The target is a VapC toxin family PIN domain ribonuclease from Candidatus Goldiibacteriota bacterium HGW-Goldbacteria-1.

Target sequence: MEKVIIDTYAMTSLMFGEPNSAKIAAYIKEWQAKKTKLIMSSVNFGELYYIILRQKGIEAAEALRGIMASTSIEIEVIDIDTAIAAAGIKAHKKMSYADCFAAALAKIHKAPVLTGDKEFKEVEGEIKVIWV

Starting nanobody, numbered sequentially along the chain: QVQLVESGGGLVQAGGSLRLSCAASGYTGGFYTVGWFRQAPGKEREGVAAMLVEGLLTLYADSVKGRFTISRDKGKNTVYLQMDSLKPEDTATYYCAAYVKKSYGDYDHHWGQGTQVTVSS

Here is the predicted structure of the unmutated complex.
């Protein structure tokens, strides 16, 4: 089954009309038609959630969570093996810890990451990145 | 203040159809992002369908794929949920939630008050 990892950058752009939202929407629409599995780390979701919670309050954060729950994007629970993989990346790469979880999932699932976050250049030799 | 108002709920036989509407009162701009949710008695609220990026992308929960369709009118002031092939397990209070443009670069979020859908066997 074809899989793609959706990071915080991609989801933020999709939800709030940030740069590249139309391009991201086009990719997701294509993948829906091909029945590609879309996956987001619970850590990356938590990052998006706390940003909205801080900036707009609890009602906005819950609306985000509810809208995410109405999608077919799977929020993957992070186990210890995934956390260790993310830690391995964080120890040697100039990336935020949250980005390291998206990269770790990409390695584990042998799947690309959809992102416009330039930090992912640090792992381009190890995972496939779909740039927006 | 902008409020989302759901309508179109009711009692229907299994296999039947209903169309729910979600409209922003006091607001004439388009919806950027809308989600439909449902909550049955004794259960957690669950997501059903979403329309993202002003309609460029629609997404559905697996439990409703092929039976439910989210859409909007030409004026983009109302978002619909067409529910076909209804089953008793679709019985719930249905809510919409949305981000709407308030002003340049600023979005407000809103929840509706809910509309009841009852599917009898």
């Amino acid at each position: 089954m074809e899989k793609v990892i959706i990071d915080t950058y991609a989801m933020t752009s999709l939800m709030f009309g940030e740069p590249n939202s139309a391009k991201i929407a086009a990719y997701i629409k294509e993948w829906q038609a091909k029945k590609t599995k879309l996956i987001m780390s619970s850590v990356n979701f938590g990052e998006l959630y706390y940003i909205i919670l801080r900036q707009k309050g609890i009602e906005a954060a819950e609306a985000l969570r509810g809208i995410m729950a109405s999608t077919s994007i799977e929020i993957e629970v992070i186990d210890i093996d995934t956390a260790i993989a993310a830690a391995g990346i964080k120890a040697h790469k100039k990336m935020s810890y949250a980005d390291c979880f998206a990269a770790a999932l990409a390695k584990i699932h042998k799947a690309p990451v959809l992102t416009g976050d330039k930090e992912f250049k640090e792992v381009e030799g190890e995972i496939k990145v779909i740039w927006v | 203040q902008v409020q989302l108002v759901e309508s179109g709920g009711g009692l229907v036989q299994a296999g039947g159809s209903l169309r729910l509407s979600c409209a922003a009162s006091g607001y004439t701009g388009g919806f950027y992002t809308v989600g439909w949710f449902r909550q049955a008695p004794g259960k957690e609220r669950e997501g059903v369908a979403a329309m993202l990026v002003e309609g460029l992308l629609t997404l559905y929960a697996d439990s409703v794929k092929g039976r439910f369709t989210i859409s909007r009118d030409k004026g983009k002031n109302t978002v619909y949920l067409q529910m076909d092939s209804l089953k008793p397990e679709d019985t719930a209070t249905y809510y919409c939630a949305a981000y709407v443009k308030k002003s340049y670069g600023d979005y407000d979020h809103h929840w509706g008050q809910g509309t009841q859908v009852t599917v009898s066997s």

All structures and binding effects described here are computed predictions, and none has been measured.

## Step 1: position 107

With tryptophan in place of Tyr107 in the starting nanobody's CDR3, computed binding goes up sharply. The tyrosine only grazes the target's Phe16 and Lys56. Tryptophan rests against both, reaches target Ile52 and Ala60, and hydrogen-bonds to Lys56 through its backbone. The larger ring probably fills a hydrophobic hollow that tyrosine leaves partly empty. Elsewhere, the binder's framework Arg45 gains a salt bridge to target Glu59. This design becomes the template.

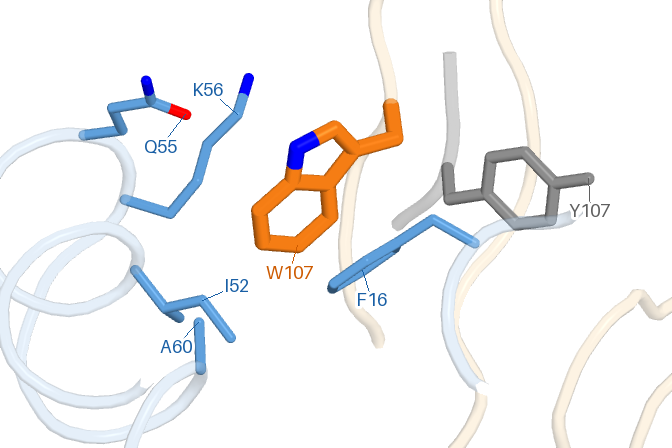
Tryptophan (orange) in place of Tyr107 (gray), with target Phe16, Ile52, Lys56 and Ala60 in blue. Each close-up shows one of several predicted models, with close polar atoms joined by dashes; a bond that most other predictions lack is treated as absent in the text.

## Step 2: position 32

Lysine goes in place of Tyr32 in CDR1, and computed binding goes down. The tyrosine lies across the target's Met15, Phe16 and Gly17, where a helix gives way to a loop, and hydrogen-bonds to Ser21 and the Gly17 backbone. Lysine merely brushes Phe16 and Gly17, so the loss of both the flat ring and its polar bonds is the likely cost. The template keeps tyrosine.

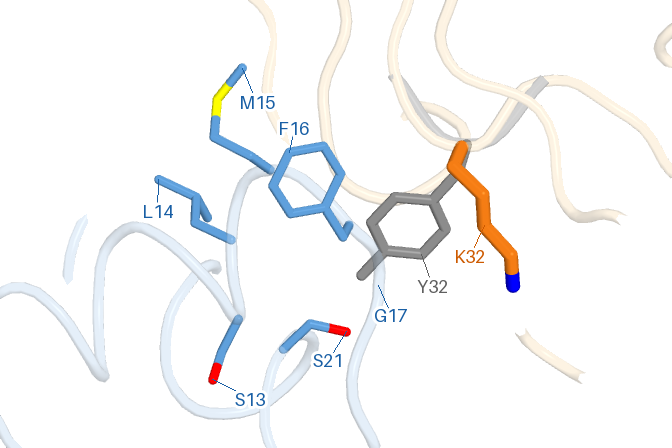
Lysine in place of Tyr32, beside target Met15, Phe16, Gly17 and Ser21.

## Step 3: position 107

Computed binding goes down with phenylalanine in place of Trp107. The smaller ring still meets the target's Phe16, Ile52 and Lys56, and the backbone hydrogen bond survives, but it no longer reaches Ala60. Since tyrosine also falls short, the site seems to need the breadth of tryptophan's fused rings. Trp107 stays.

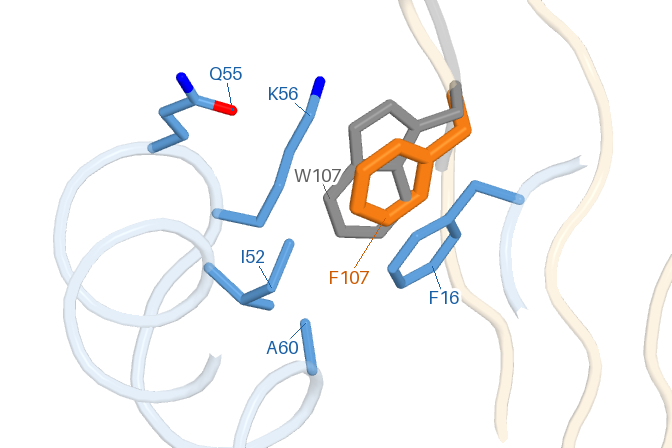
Phenylalanine in place of Trp107, among target Phe16, Ile52, Lys56 and Ala60.

## Step 4: position 99

Threonine in place of Tyr99 in CDR3 sends computed binding down. The tyrosine nestles against the target's Phe16, Ala63 and Leu64 and hydrogen-bonds to the backbone of Ala60 and Leu64. Threonine holds no lasting contact, presumably because it is too short to reach that helix. The binder's Thr33 also loses its hydrogen bond to the target's Met15 backbone. The edit is dropped.

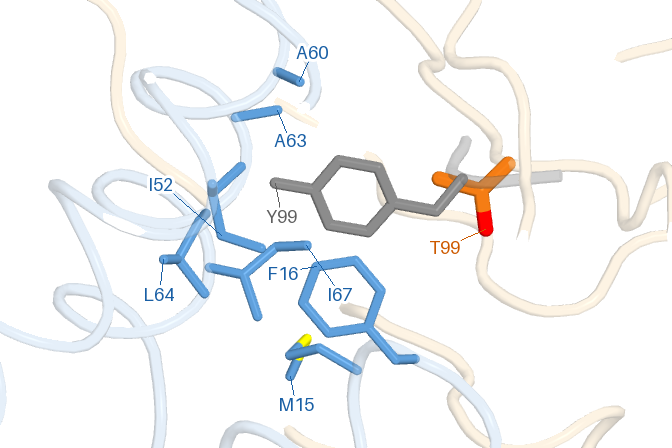
Threonine in place of Tyr99, with target Phe16, Ala60, Ala63 and Leu64.

## Step 5: position 32

With arginine in place of Tyr32, computed binding goes down. Arginine keeps contact with the target's Gly17 and a hydrogen bond to Ser21, but gives up Met15, Phe16 and the bond to the Gly17 backbone. As with lysine, a flexible, charged chain appears to cover this patch less well than a ring. The template is unchanged.

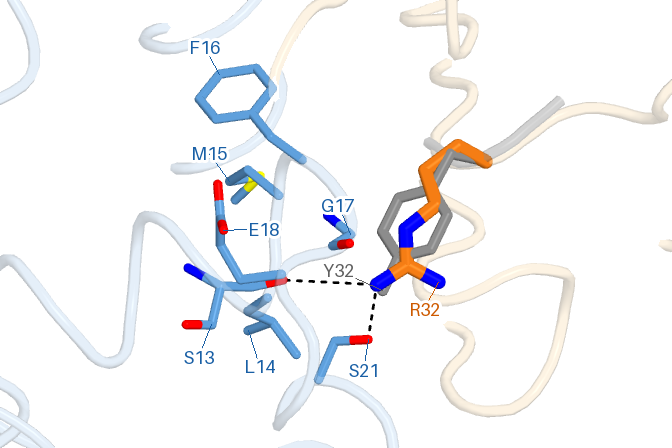
Arginine in place of Tyr32, near target Met15, Phe16, Gly17 and Ser21.

## Step 6: positions 32, 33, 52 and 108

This step puts aspartate in place of Tyr32, glycine in place of Thr33, valine in place of Leu52 and asparagine in place of Asp108. Computed binding goes down steeply, and the complex cannot be modelled reliably. In the template, the binder's Tyr32, Thr33 and Leu52 all engage target Met15, while Asp108 only skims target Lys56. Shrinking the side chains around Met15 together may undo that part of the interface, though no single edit can be blamed. None is kept.

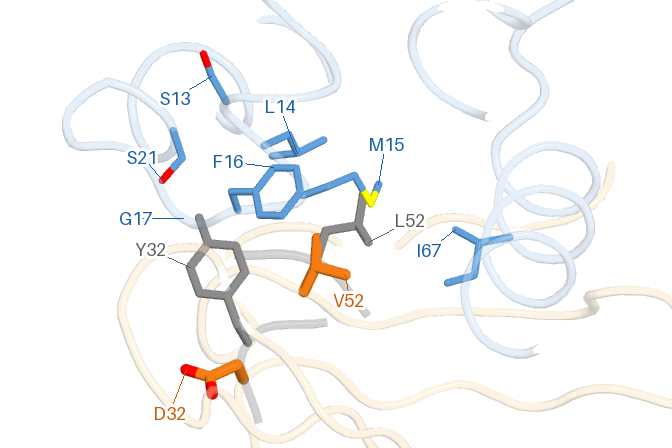
Aspartate in place of Tyr32 and valine in place of Leu52, around target Leu14, Met15, Phe16 and Gly17.

## Step 7: positions 32, 52, 56 and 58

Lysine in place of Tyr32 is joined in CDR2 by phenylalanine in place of Leu52, aspartate in place of Leu56 and alanine in place of Thr58. Computed binding goes up, and all four edits enter the template.

Where the binder's Leu52 touches only target Met15, phenylalanine spans Leu14, Met15, Ile67 and Thr71, a largely nonpolar surface suited to an aromatic ring. Binder position 56 trades contact with target Ala22 for a backbone hydrogen bond to Lys29, and the neighbouring Gly55 gains one too. The binder's Lys32 leans on target Phe16 and bonds to its backbone, while position 58 remains marginal. Lysine alone is unfavorable in step 2, so the CDR2 edits probably offset it or change its setting, but their shares cannot be separated.

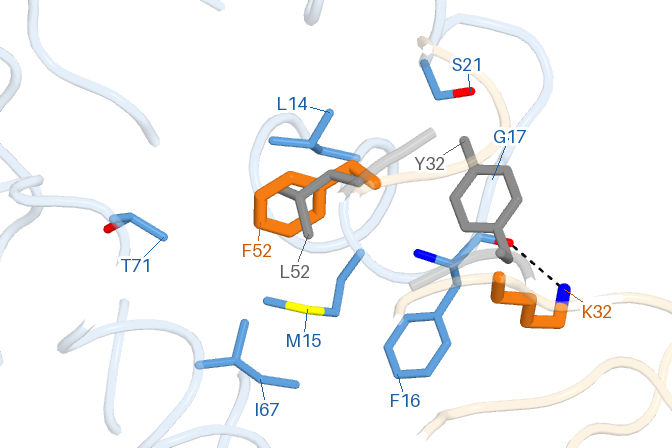
Lysine in place of Tyr32 and phenylalanine in place of Leu52, with target Leu14, Met15, Phe16, Ile67 and Thr71.

## Step 8: positions 52, 54, 58 and 59

Computed binding goes down when CDR2 takes leucine in place of Phe52, aspartate in place of Glu54, leucine in place of Ala58 and methionine in place of Leu59. Leucine at 52 only grazes the patch that the ring covers, and the shorter aspartate lets go of the target's Gly17 and Ser21. Methionine adds target Ser72 to the existing Thr71 contact, and position 58 stays peripheral. Losing the ring is a plausible cause, though it is not isolated here. The template stands.

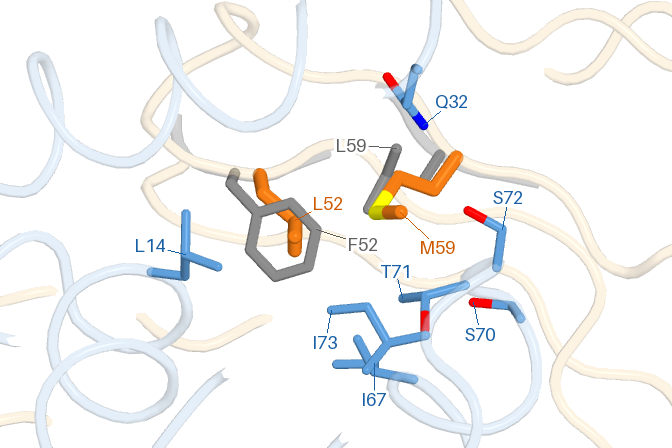
Leucine in place of Phe52 and methionine in place of Leu59, with target Leu14, Ile67, Thr71 and Ser72.

## Step 9: positions 56, 99, 106 and 109

The edits are glutamate in place of Asp56, aspartate in place of Tyr99, tyrosine in place of Asp106 and glutamine in place of His109. Computed binding goes down by a wide margin. The binder's Asp99 forms a salt bridge to target Lys56 but abandons the tyrosine's hydrophobic seat, while Tyr106 loses the salt bridge that Asp106 makes to the same lysine. Binder Gln109 holds target Ala60 without Glu59, and Glu56 preserves the backbone bond to target Lys29. Relocating a salt bridge seems poor compensation for an aromatic anchor. All four edits are discarded.

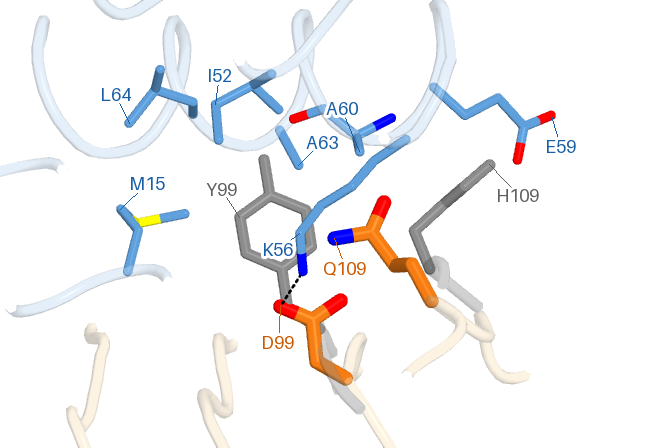
Aspartate in place of Tyr99 and glutamine in place of His109, near target Lys56, Glu59, Ala60 and Leu64.

## Step 10: position 52

Tyrosine in place of Phe52 brings computed binding down. It retains the target's Leu14, Met15, Ile67 and Thr71 and even adds Met11, so the contacts do not explain the loss. One possibility is that the hydroxyl sits in nonpolar surroundings without a hydrogen-bond partner. Phe52 remains in the template.

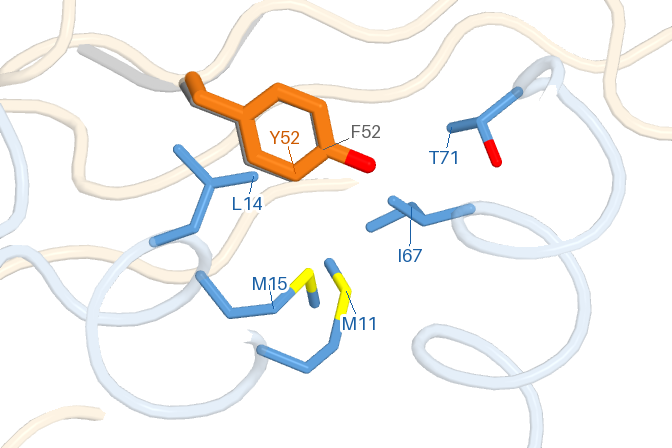
Tyrosine in place of Phe52, among target Met11, Leu14, Met15, Ile67 and Thr71.

## Step 11: positions 32, 52, 99 and 108

With isoleucine in place of Lys32, leucine in place of Phe52, tryptophan in place of Tyr99 and proline in place of Asp108, computed binding goes down sharply. The binder's Trp99 spreads along the target helix from Ala60 to Ile67 but lacks tyrosine's hydrogen bonds to its backbone. Binder Ile32 loses the bond to target Phe16, and Leu52 falls short of target Ile67 and Thr71. Pro108 has no stable contact and may distort CDR3, since neighbouring Trp107 loses target Ile52. Any of these could contribute, and the template is retained.

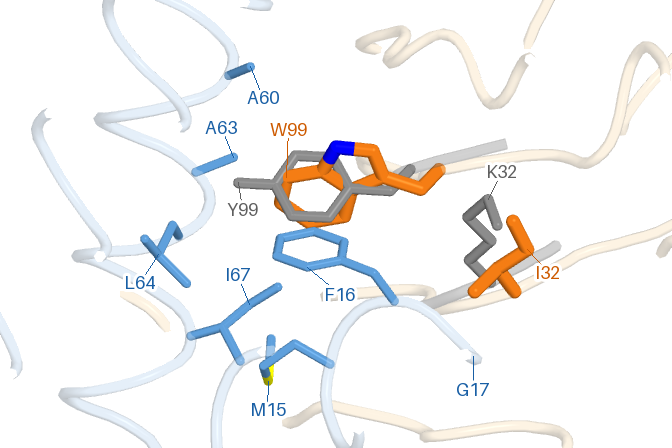
Tryptophan in place of Tyr99 and isoleucine in place of Lys32, with target Phe16, Ala60, Leu64 and Ile67.

## Step 12: positions 52, 54, 55 and 107

Proline in place of Phe52, arginine in place of Glu54, tyrosine in place of Gly55 and phenylalanine in place of Trp107 together drive computed binding far down. Proline keeps only the target's Leu14, and arginine just skims Gly17 and Ser21. Tyrosine lies on target Ala25, Ala26 and Lys29, but CDR2's backbone bonds to Lys29 disappear. The binder's Phe107, already unfavorable alone, lacks the hydrogen bond that tryptophan makes to target Gln55 in this template. The loss probably has several sources, and nothing is carried forward.

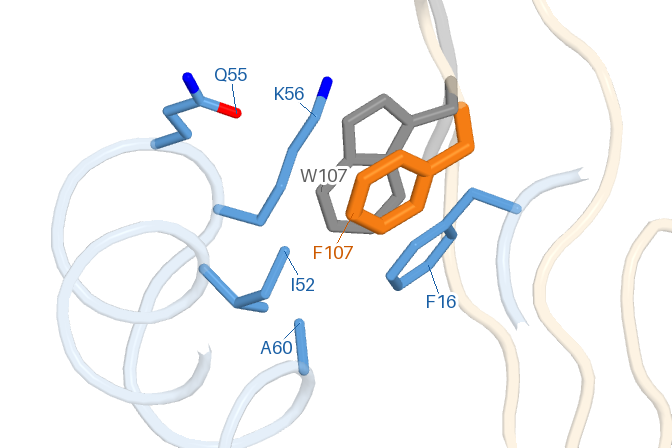
Phenylalanine in place of Trp107, beside target Phe16, Ile52, Gln55 and Lys56.

## Step 13: position 54

Computed binding holds about level with leucine in place of Glu54. Leucine stays against the target's Gly17 and releases Ser21. This suggests that neither the glutamate's charge nor its Ser21 contact matters much. The template keeps Glu54.

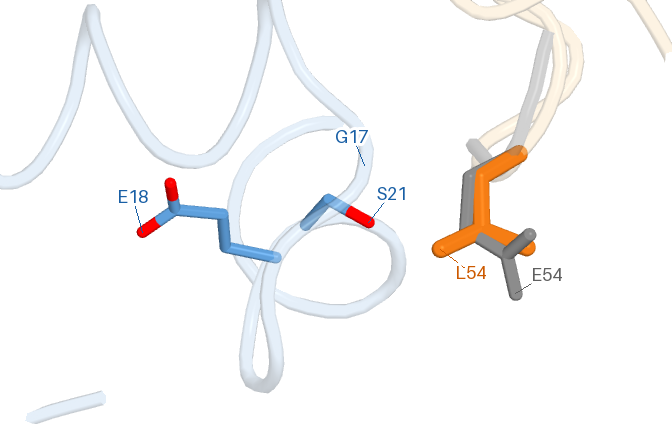
Leucine in place of Glu54, near target Gly17, Glu18 and Ser21.

## Step 14: positions 52, 54, 57 and 99

Here the binder has leucine in place of Phe52, arginine in place of Glu54, arginine in place of Leu57 and methionine in place of Tyr99. Computed binding goes down heavily, with no trustworthy binding arrangement. In the template, the binder's Leu57 sits against target Leu14, Ala25, Ile28 and Lys29, where a positive charge is likely unwelcome. The rings at binder positions 52 and 99 go at the same time, so the cause remains uncertain. These edits are set aside.

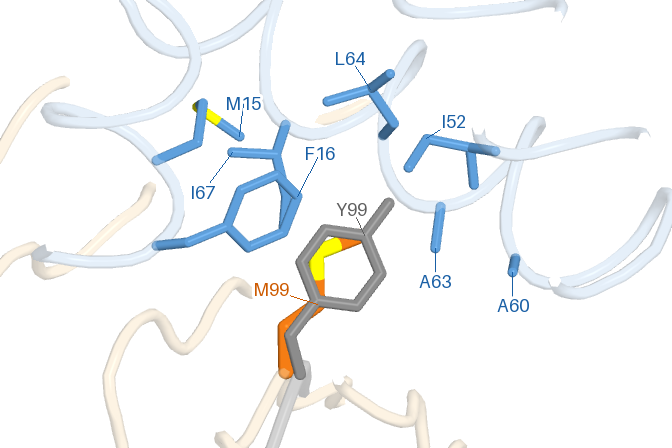
Methionine in place of Tyr99, with target Phe16, Ala60, Ala63 and Leu64.

## Step 15: position 109

Leucine goes in place of His109 in CDR3, and computed binding goes up. Histidine touches the target's Glu59 and Ala60, and leucine keeps both while extending to Ala63. A nonpolar side chain plausibly suits this alanine-rich helix face better. Nearby, the binder's Trp107 regains target Ala60, and Tyr99 shifts from target Ala63 and Leu64 toward Ile67. Leu109 joins the template.

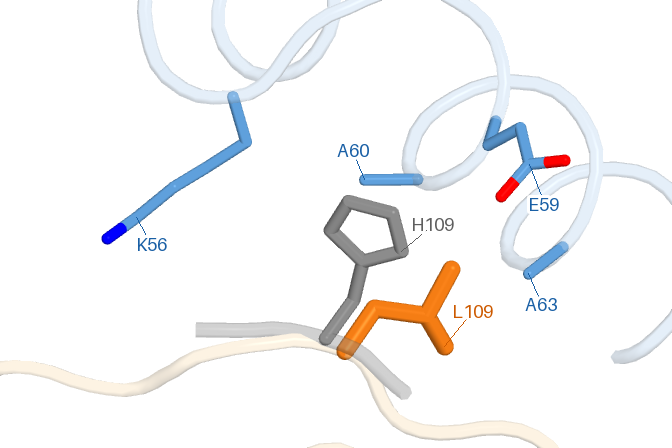
Leucine in place of His109, against target Glu59, Ala60 and Ala63.

## Step 16: positions 33, 56, 57 and 109

With lysine in place of Thr33, leucine in place of Asp56, phenylalanine in place of Leu57 and methionine in place of Leu109, computed binding goes down steeply. No dependable model of the complex emerges, so any explanation rests on the template. There the binder's Thr33 bonds to the target's Met15 backbone and touches Ile67, a spot that may not fit a long, charged lysine. Phenylalanine may likewise crowd the site of binder Leu57. The template is unchanged.

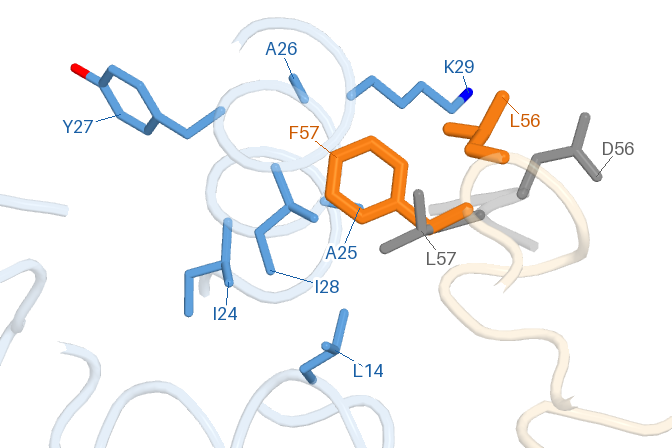
Phenylalanine in place of Leu57 and leucine in place of Asp56, laid onto the template's pose near target Leu14, Ala25, Ile28 and Lys29.

## The resulting design

The best design is the template from step 15, carrying Lys32, Phe52, Asp56, Ala58, Trp107 and Leu109. Its computed binding is far above the starting nanobody's, and its interface is predicted with confidence.

Final sequence: QVQLVESGGGLVQAGGSLRLSCAASGYTGGFKTVGWFRQAPGKEREGVAAMFVEGDLALYADSVKGRFTISRDKGKNTVYLQMDSLKPEDTATYYCAAYVKKSYGDWDLHWGQGTQVTVSS

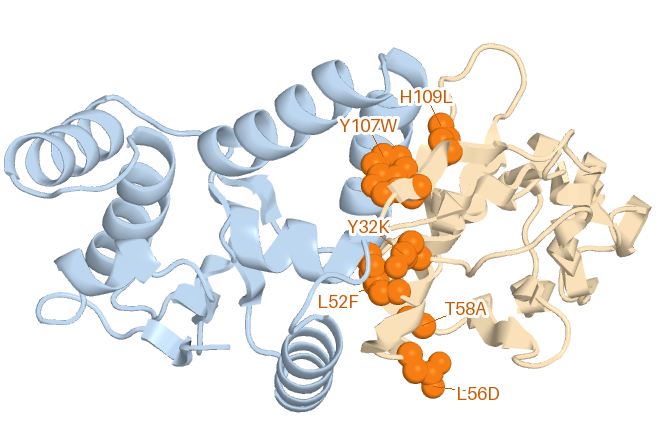
The whole final complex, with the target pale blue, the binder pale orange and side chains that differ from the start as orange spheres.

## What this target wants

The predictions favor hydrophobic coverage of the target's Leu14, Met15 and Phe16 and the nearby helical surface from Ile52 to Thr71. In CDR3, they favor tryptophan at 107 over smaller rings, leucine at 109 over histidine, and tyrosine at 99, which combines a ring with hydrogen bonds to the target backbone. The binder's Asp106 and Asp108 pair with target Lys56, though their value is not tested separately.

In CDR2, the favored pattern is phenylalanine at 52, leucine at 57 and a backbone at 55 and 56 that can bond to target Lys29. Position 54 accepts glutamate or leucine. In CDR1, Thr33 bonds to the target's Met15 backbone, and tyrosine at 32 beats lysine or arginine in single edits, so restoring it in the final design is worth testing.

The predictions argue against smaller side chains at binder positions 99 and 107 and against a hydroxyl on the ring at 52. Shrinking position 52 or putting a charge at 33, 57 or 99 also looks unfavorable, although that evidence comes only from combined edits.